The target was a peptidoglycan DD-metalloendopeptidase family protein.

Target sequence: MKLLWAIFFLSLLAACSSTPTGNADGAPAGFYRVKAGDTLYRIAKNNNQSVENIKAWNKLSSNDIEVGQLLRVSASSASVPAKPSSPAAKPATPKPTAAPRASINLIWPNAGNIVQKYAPPRNKGIDIAGNEGDTIVAAADGKVVYAGDGIRAYGNLLIIRHNDDYLTTYAHNQTLLVTEGAQVKQGQPVAKMGKTGTDSVKLHFEVRYKGQPIDPIGPLPDR

Starting minibinder sequence: MSRRERNRRIARQVFRLARRFAPHDANDAAFVRLVAERAGPISLDSQRELLSIILDVYEPEPSPSSVRRLFRRLRRWARKLAAQ

Modelled complex:
């Protein structure tokens, strides 16, 4: 009885050789190690991916990459039974560690009074009163990801992506001063206030954290 | 074409676009623009709800759960639209 058990147990151990190289530290399938002369654009192109996908998968806030950096370049590369062993990369200057909730420093996009407060589901932002033509500024640094009038309910709409977590929206504008793909700085004029798609002159301003609307009063400074 | 029939057609087009782009699309502007172009003739309240659904599930790296949530909400939206 014990001898039969020992033979069976020994056979099981021999059969556990299905992955004998469990300590491979190289670039696993779906990853790419940055080489001298690489750019994020070229890596994305060579792997049939967009730069935005690669940035999203690697949590990059900019297009800066370093030689020896390991980049995820495929959506299907999430499974690794092996421990993530550090290759002998140069000591990378650590990215600034974001706060656990990835706070953002906003400024007020316009100096007007709030005439409608955050009240989901009816108001997923705030409405700021003003005069037609009043300057609207970007609440933070970012990239314009939408600028247009295709969504009539919002009139002339601007959407700015600030980082992986935060978007802001600016609706009802008379004029948009920036186009899709533009990089903007905090405080930069980006629109002129209007009443497009609504019945009174106002800015409808939303802040979205990981896609979810939040009360803009939280991340905005006291005034 | 009746308003109801037009609305059903628009709902199907929105689903087709979402199925094509949402699981794999990192180009936010293209997806939002294409959806907005198809939804142009529907009511303003329906447009607001549609944009909110897209932005609520919008992620730089879409997950299977966020995609399922998108389609569940789009299906609910489409039923409301078709009843108009």
């Amino acid at each position: 009885m014990k001898l039969l058990w020992a033979i069976f147990f020994l056979s099981l151990l021999a059969a556990c050789s299905s992955t004998p190289t469990g300590n491979a530290d190289g670039a696993p399938a779906g990853f790419y190690r940055v080489k001298a002369g690489d750019t994020l654009y070229r890596i994305a192109k060579n792997n049939n991916q967009s730069v935005e996908n690669i940035k999203a998968w690697n949590k990059l806030s900019s297009n800066d990459i370093e030689v020896g950096q390991l980049l995820r370049v495929s959506a299907s590369s999430a499974s690794v039974p092996a421990k993530p062993s550090s290759p002998a990369a140069k000591p990378a200057t650590p990215k600034p560690t974001a706060a656990p909730r990835a706070s953002i420093n906003l400024i007020w996009p316009n100096a007007g009074n709030i005439v409608q407060k955050y009240a989901p589901p009816r108001n997923k932002g705030i409405d700021i009163a003003g005069n037609e033509g009043d300057t609207i500024v970007a609440a933070a640094d970012g990239k314009v990801v939408y600028a247009g009038d295709g969504i009539r309910a919002y009139g002339n709409l601007l959407i700015i992506r600030h980082n992986d977590d935060y978007l802001t929206t600016y609706a009802h504008n008379q004029t948009l001063l920036v186009t899709e793909g533009a990089q903007v700085k905090q405080g930069q004029p980006v629109a002129k206030m209007g009443k497009t798609g609504t019945d009174s002159v106002k800015l409808h301003f939303e802040v979205r954290y990981k896609g979810q609307p939040i009360d803009p009063i939280g991340p905005l400074p006291d005034r | 074409m009746s308003r109801r029939e037009r609305n059903r057609r628009i709902a199907r087009q929105v689903f087709r676009l979402a199925r094509r782009f949402a699981p794999h699309d990192a180009n936010d502007a293209a997806f939002v623009r294409l959806v907005a172009e198809r939804a142009g003739p529907i009511s303003l309240d329906s447009q607001r709800e549609l944009l909110s659904i897209i932005l609520d599930v919008y992620e730089p790296e879409p997950s299977p759960s966020s995609v399922r949530r998108l389609f569940r909400r789009l299906r609910r939206w489409a039923r409301k639209l078709a009843a108009q």

All structures and outcomes described here were predicted by computation, and none was measured.

## Design 1: Arg33 and Gln47

The starting minibinder served as the first baseline, the best design so far, on which each variant was built and against which it was judged. This design had tyrosine in place of both Arg33 and Gln47. Arg33, on helix 2, had formed a salt bridge with the target's Glu180. Gln47, on helix 3, had rested against target Ile151 and Arg152 and hydrogen-bonded to the backbone of Arg152 and Ala153.

Computed binding went down sharply, and the pair was dropped. The binder could no longer be placed reliably. Losing these polar contacts was a plausible cause, though this design could not separate the two substitutions.

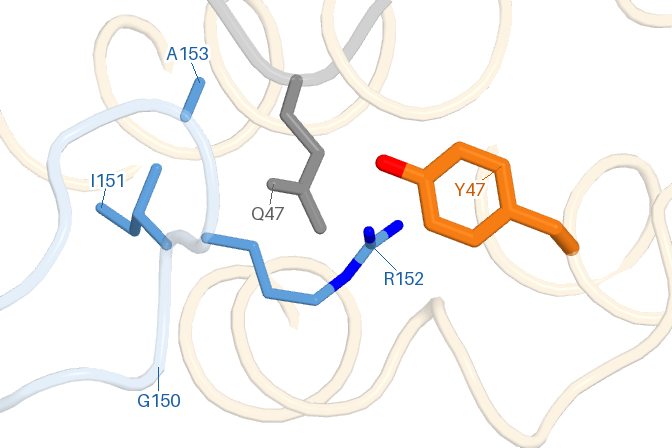
Tyrosine (orange) in place of Gln47 (gray), overlaid on the baseline pose beside target Gly150, Ile151, Arg152 and Ala153 (blue). Dashes in these pictures mark polar contacts in a single prediction; the text goes by what most predictions agree on, which may be fewer bonds.

## Design 2: Gln47

Tryptophan went in place of Gln47 alone, replacing the amide that bonded to the target backbone at Arg152 and Ala153. The substitution was computed to be highly unfavorable, and no dependable pose emerged. A glutamine amide is slim and can both donate and accept hydrogen bonds, a combination that the bulky indole probably could not reproduce against this backbone.

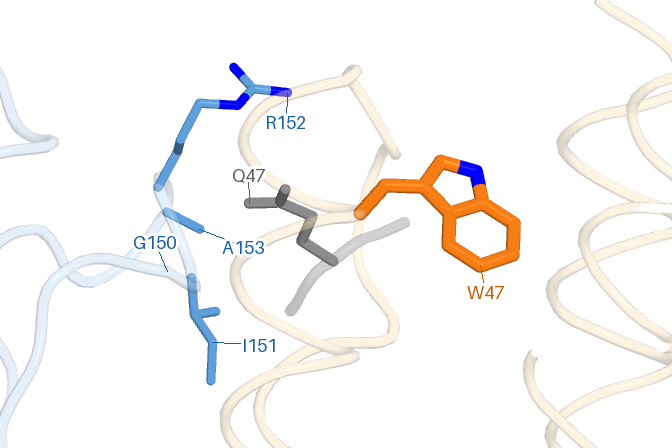
Tryptophan in place of Gln47, superimposed on the baseline pose with target residues Gly150 to Ala153.

## Design 3: Pro60

Glycine was put in place of Pro60, which lay in the loop after helix 3 and touched the target's Arg161 and Asp164. The modelled interface deteriorated, and the binder's position became uncertain. Proline restrains a backbone whereas glycine frees it, so the loop may have lost both its shape and a small contact surface.

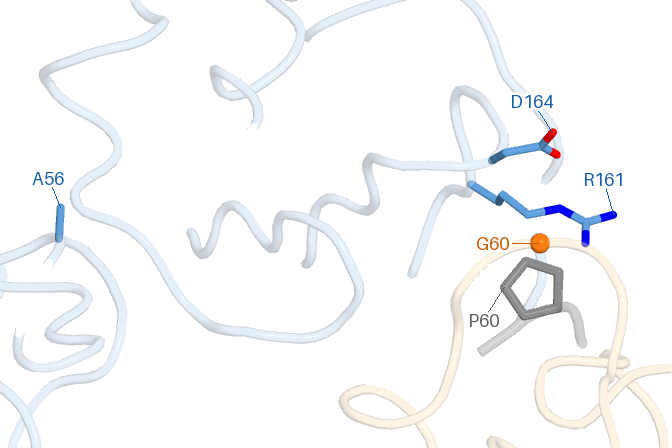
Glycine in place of Pro60, with target Ala56, Arg161 and Asp164.

## Design 4: Tyr58

This design carried glutamine in place of Tyr58, a loop residue that leaned on target Arg161 and Leu167. Computed binding went down. Glutamine may have given up the ring's contacts without supplying anything in return, but there was no trustworthy pose in which to check that.

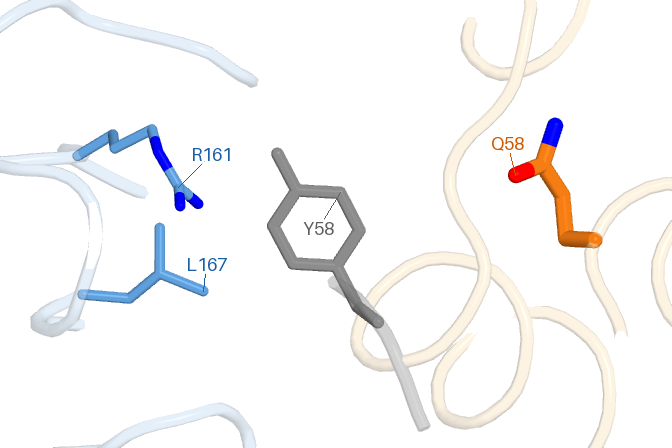
Glutamine in place of Tyr58, laid over the baseline pose near target Arg161 and Leu167.

## Design 5: Gln47

Here tyrosine stood in place of Gln47, the binder's contact with target Ile151, Arg152 and Ala153, while Arg33 was left intact. The modelled interface deteriorated severely, again without a well-defined binding position. This substitution was therefore enough to cause a loss like that of design 1. With both aromatic replacements faring so poorly, the site seemed to need the size and hydrogen-bonding geometry of glutamine.

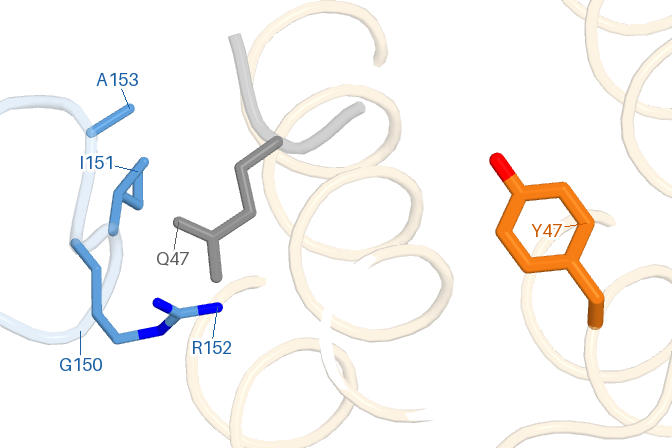
Tyrosine in place of Gln47, overlaid on the baseline pose with target residues Gly150 to Ala153.

## Design 6: Asp28

Alanine went in place of Asp28, a helix 2 residue that had no consistent contact with the target. Computed binding went down steeply, and the prediction did not settle on a pose. The starting contacts did not explain this. The target's Arg161 was nearby, so the carboxylate may have supplied an electrostatic attraction even without a stable salt bridge.

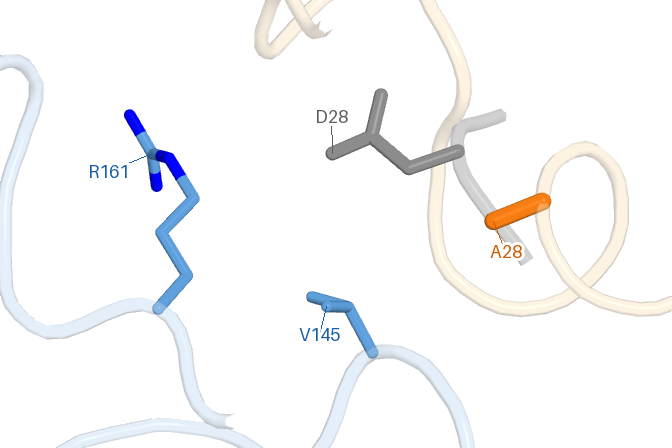
Alanine in place of Asp28, with target Val145 and Arg161.

## Design 7: Ser52

With the starting sequence still the baseline, aspartate was put in place of Ser52, which hydrogen-bonded from helix 3 to the target's Lys124. The modelled interface improved greatly, and this design became the baseline.

Asp52 lay against Lys124 and formed salt bridges with both that lysine and target Arg208. The likely reason for the gain was charge complementarity: where a neutral hydroxyl had engaged one basic side chain, a carboxylate could attract its neighbor as well.

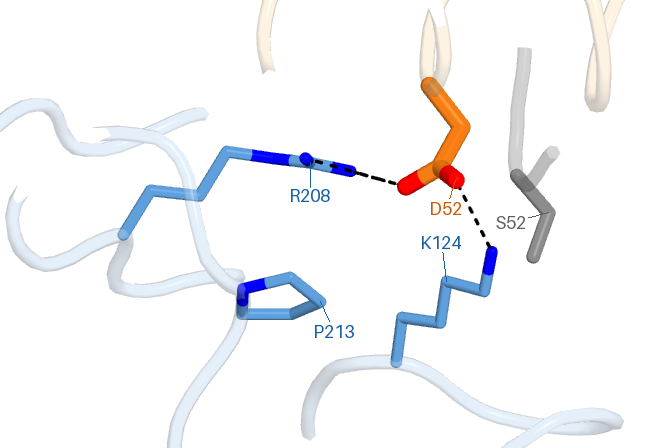
Aspartate in place of Ser52, with target Lys124, Arg208 and Pro213.

## Design 8: Pro23 and Ala26

This design combined glutamate in place of Pro23, in helix 1, with isoleucine in place of Ala26, in the following loop. Neither original residue had a lasting contact with the target. Computed binding went up markedly, and both substitutions joined Asp52 in the baseline.

The new side chains made no regular contact either, but the binder's His24 now met target Tyr41, and its Pro60 settled against target Arg161 again. The effect was probably indirect, perhaps a reshaping of the turn that presented His24. Neither substitution could be credited individually.

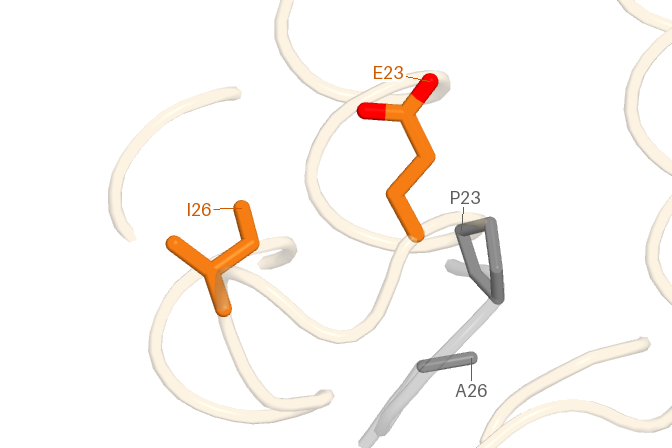
Glutamate in place of Pro23 and isoleucine in place of Ala26, with the old binder laid onto the new pose and no target residue near enough to draw.

## Design 9: Arg33

Serine was tried in place of Arg33, which in this baseline lay along the target's Tyr146 as well as pairing with Glu180. The change was computed to be unfavorable and was not kept. Ser33 still hydrogen-bonded to Glu180, but the salt bridge and the Tyr146 contact were gone, suggesting that arginine contributed through both its charge and its length.

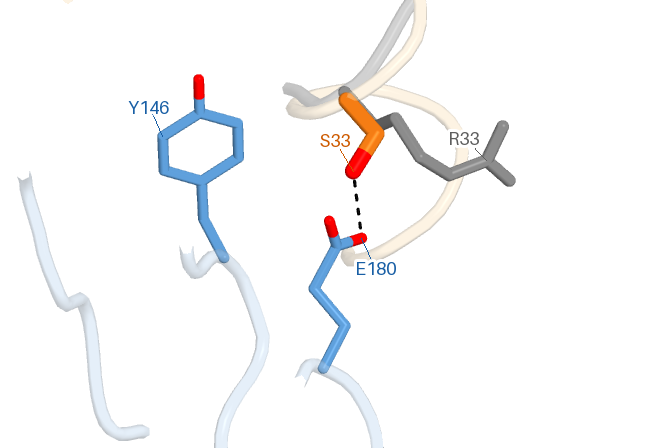
Serine in place of Arg33, with target Tyr146 and Glu180.

## Design 10: Ile42 and Glu61

Two loop positions changed together, with leucine in place of Ile42 and glycine in place of Glu61. Ile42 had hydrogen-bonded through its backbone to target Arg152, and Glu61 had touched target Tyr41. Computed binding was essentially unchanged, so the baseline stood.

Leu42 kept the hydrogen bond, as expected for a main-chain interaction, while Gly61 lost steady contact with the target. Neither original side chain appeared essential here, although opposing effects could have cancelled.

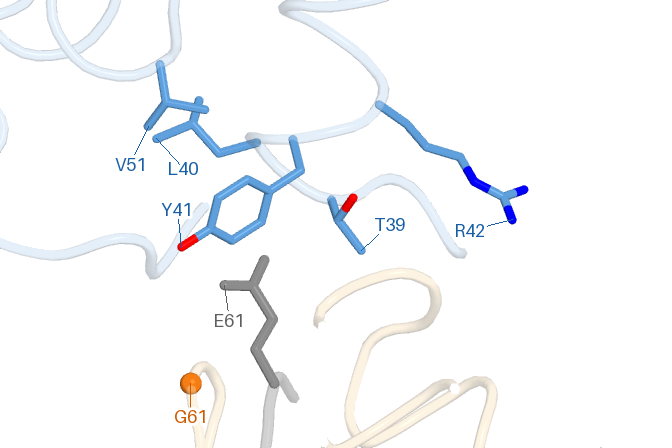
Glycine in place of Glu61, with target Thr39, Leu40, Tyr41, Arg42 and Val51.

## Design 11: Val32

On helix 2, leucine went in place of Val32, which sat against the target's Tyr146. The modelled interface held about level, and valine was retained. Leu32 met the same tyrosine, so this spot seemed to accept either aliphatic side chain without rewarding the extra carbon.

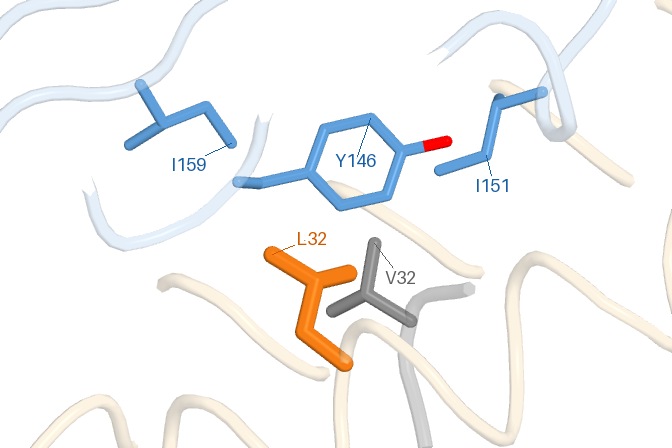
Leucine in place of Val32, with target Tyr146, Ile151 and Ile159.

## Design 12: Arg48

Tyrosine was put in place of Arg48, a helix 3 residue lying across target Ala153 and Tyr154. Computed binding went down a long way. Yet Tyr48 touched both residues and added a hydrogen bond to the Ala153 backbone, so the contacts alone did not account for the loss. Arginine's flexibility or charge may have mattered.

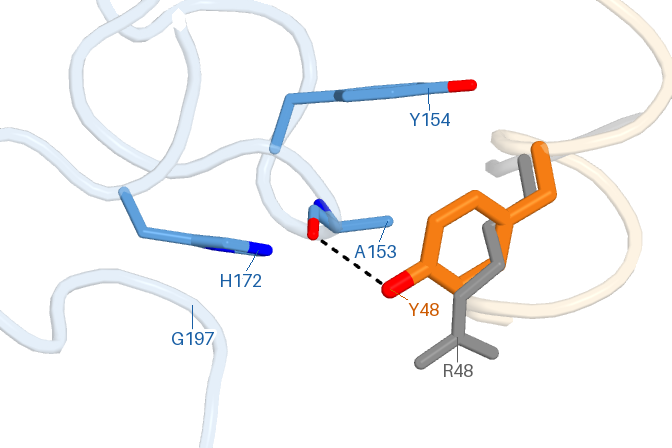
Tyrosine in place of Arg48, with target Ala153, Tyr154, His172 and Gly197.

## Design 13: Leu51 and Tyr58

This design had tyrosine in place of Leu51 and aspartate in place of Tyr58. Leu51, on helix 3, had nestled against target Ile151 and Tyr154, and Tyr58 against target Arg161 and Leu167. The combination was computed to be strongly unfavorable.

Tyr51 kept the leucine's partners and also reached target Leu157. Asp58 only grazed target Arg161, Lys210 and Gly211, and the binder's Pro60 came away from Arg161. A larger, more polar residue on a hydrophobic patch could have been responsible, as could the loosened loop.

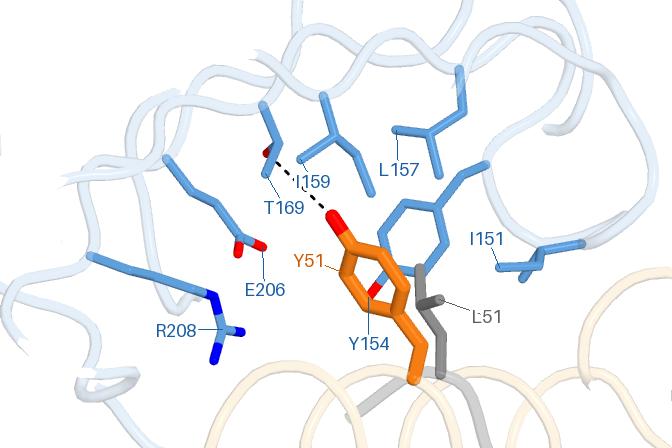
Tyrosine in place of Leu51, with target residues including Ile151, Tyr154, Leu157 and Ile159.

## Design 14: His24 and Leu55

Arginine in place of His24 was paired with phenylalanine in place of Leu55. The loop histidine had contacted target Tyr41, and the helix 3 leucine had fitted against target Ile159 and Arg208. The modelled interface deteriorated substantially.

Arg24 stayed on Tyr41, hydrogen-bonded to it, and bonded through its own backbone to target Thr39. Phe55 added target Leu167 and Thr169 to the leucine's partners, and the binder's Glu61 picked up target Asn63. These extra contacts did not explain the outcome. Crowding by the phenyl ring was one possibility, but neither substitution was tested alone.

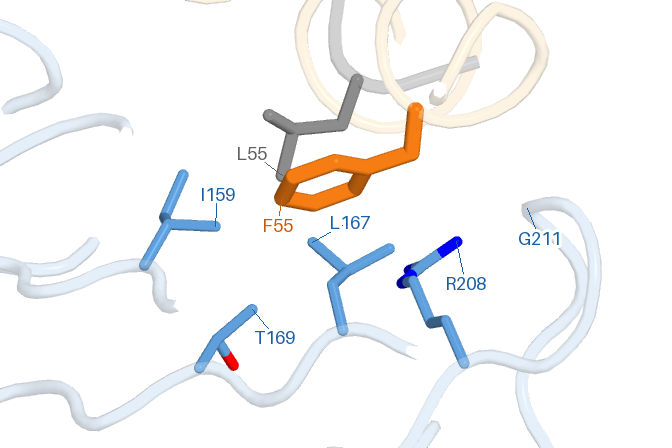
Phenylalanine in place of Leu55, with target Ile159, Leu167, Thr169, Arg208 and Gly211.

## Design 15: Leu44 and Tyr58

Aspartate went in place of Leu44, and serine in place of Tyr58. Leu44, early in helix 3, had rested on target Arg152 and Ala153, while Tyr58 had lain against target Arg161 and Leu167. The pair was computed to be roughly neutral and was not carried forward.

Asp44 formed a salt bridge with Arg152. Ser58 touched Leu167, bonded through its backbone to Arg161, and hydrogen-bonded to the backbone of target Gly211. Elsewhere, binder Asp25 gained a salt bridge with target Arg42, but binder Gln47 lost its bond to Ala153. Gains and losses may have offset each other.

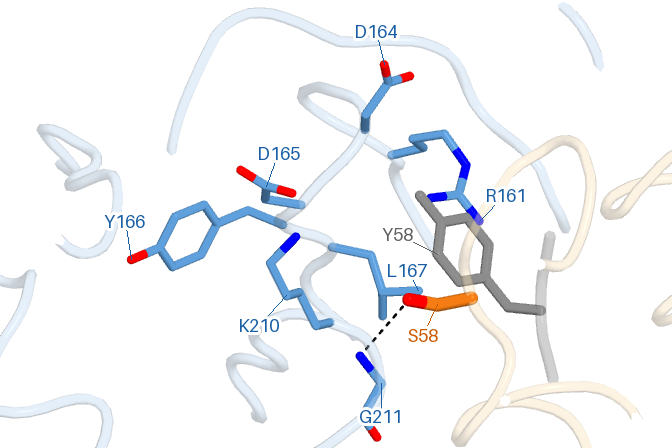
Serine in place of Tyr58, with target residues including Arg161, Leu167 and Gly211.

## Design 16: Arg48

Isoleucine was tried in place of Arg48, the long side chain spanning target Ala153 and Tyr154. Computed binding went down heavily. Ile48 retained both partners, but binder Leu51 lost target Ile151 while binder Leu55 gained target Leu167, hinting that helix 3 sat differently. Together with design 12, this suggested that neither a ring nor a branched hydrophobe could stand in for a flexible, charged chain.

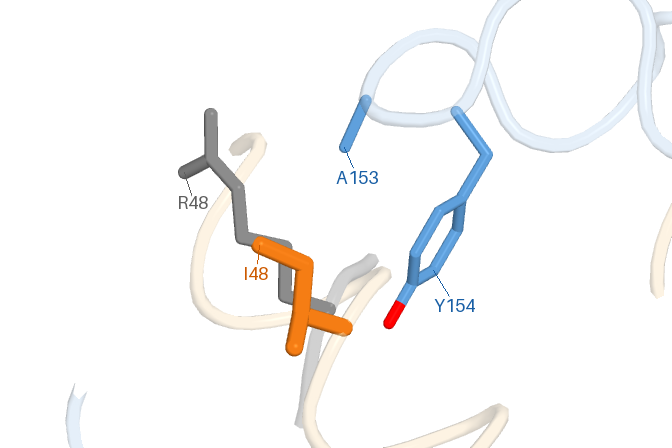
Isoleucine in place of Arg48, with target Ala153 and Tyr154.

## Design 17: His24 and Ala36

This design carried leucine in place of His24 and tryptophan in place of Ala36. His24 had touched target Tyr41, and Ala36, on helix 2, had tucked against target Tyr146, Gly150 and Ile151. The result was a large deterioration of the modelled interface.

The binder shifted on the target. Leu24 had no stable partner, Trp36 kept only Ile151, and binder Leu55 parted from target Ile159. The indole was probably too large for a space that suited a methyl group, although losing the histidine contact may have contributed.

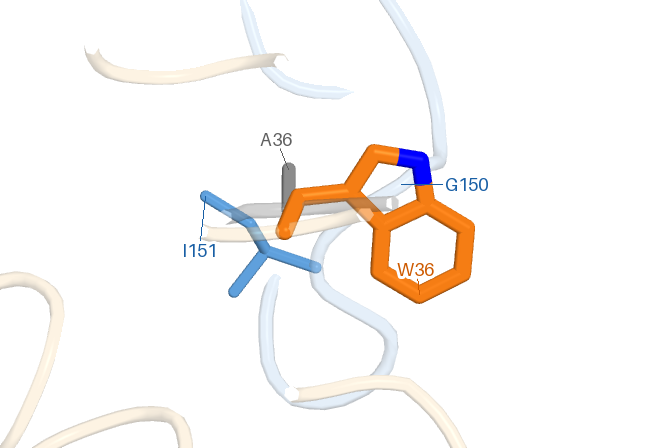
Tryptophan in place of Ala36, with the old binder laid onto the new pose beside target Gly150 and Ile151.

## Design 18: Tyr58

Serine was put in place of Tyr58 on its own, removing the ring that lay against target Arg161 and Leu167. Computed binding went up, and the substitution was kept.

Ser58 made a backbone hydrogen bond to Arg161. A small, neutral side chain may have let the loop approach in a way that glutamine and aspartate did not, though those were tried in other sequence contexts. The comparison with design 15 also implied that aspartate in place of Leu44 had cancelled the serine's benefit.

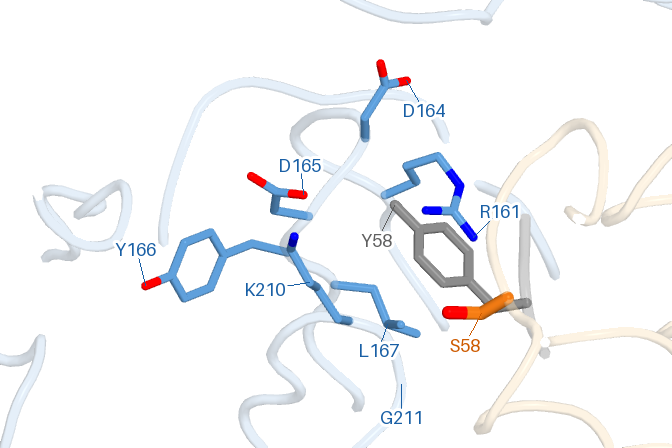
Serine in place of Tyr58, with target residues including Arg161, Asp164, Leu167 and Gly211.

## The resulting binder

Design 18 was the best overall, with computed binding far above that of the start. It carried glutamate in place of Pro23, isoleucine in place of Ala26, aspartate in place of Ser52 and serine in place of Tyr58, and its interface was predicted with confidence.

Final sequence: MSRRERNRRIARQVFRLARRFAEHDINDAAFVRLVAERAGPISLDSQRELLDIILDVSEPEPSPSSVRRLFRRLRRWARKLAAQ

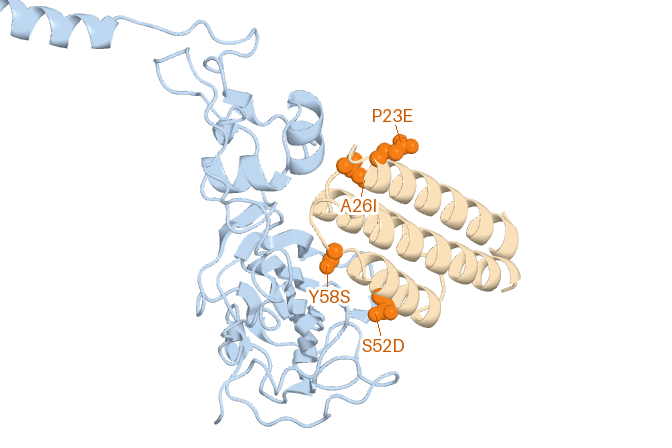
The whole final complex, with the target in pale blue, the binder in pale orange and the side chains that differ from the start as orange spheres.

## What the predictions favored

The predictions favored a binder anchored by helix 3, with glutamine at position 47 bonding to the target backbone at Arg152 and Ala153, and arginine at 48 lying over Ala153 and Tyr154. Leucines at 44, 51 and 55 supplied the surrounding packing, the latter two against target Ile151, Tyr154 and Ile159. Aspartate at 52, bridging target Lys124 and Arg208, gave the clearest gain from a single substitution.

Helix 2 was best served by complementary charges around compact hydrophobic residues. Binder Arg33 paired with target Glu180, and in the final model binder Asp28 paired with target Arg161, a possible explanation for design 6. Valine or leucine at 32 and alanine at 36 suited the surface around target Tyr146.

In the loops, the models preferred serine at 58 and proline at 60, both beside target Arg161. They also favored Glu23 and Ile26 together, flanking the binder's His24 where it met target Tyr41.

The changes to avoid, by these predictions, were aromatic residues at 47, tyrosine or isoleucine at 48, loss of the charge at 28 or 33, glutamine at 58, glycine at 60 and probably aspartate at 44. Large rings at 36, 51 and 55 were also suspect, though each was tried only alongside another substitution.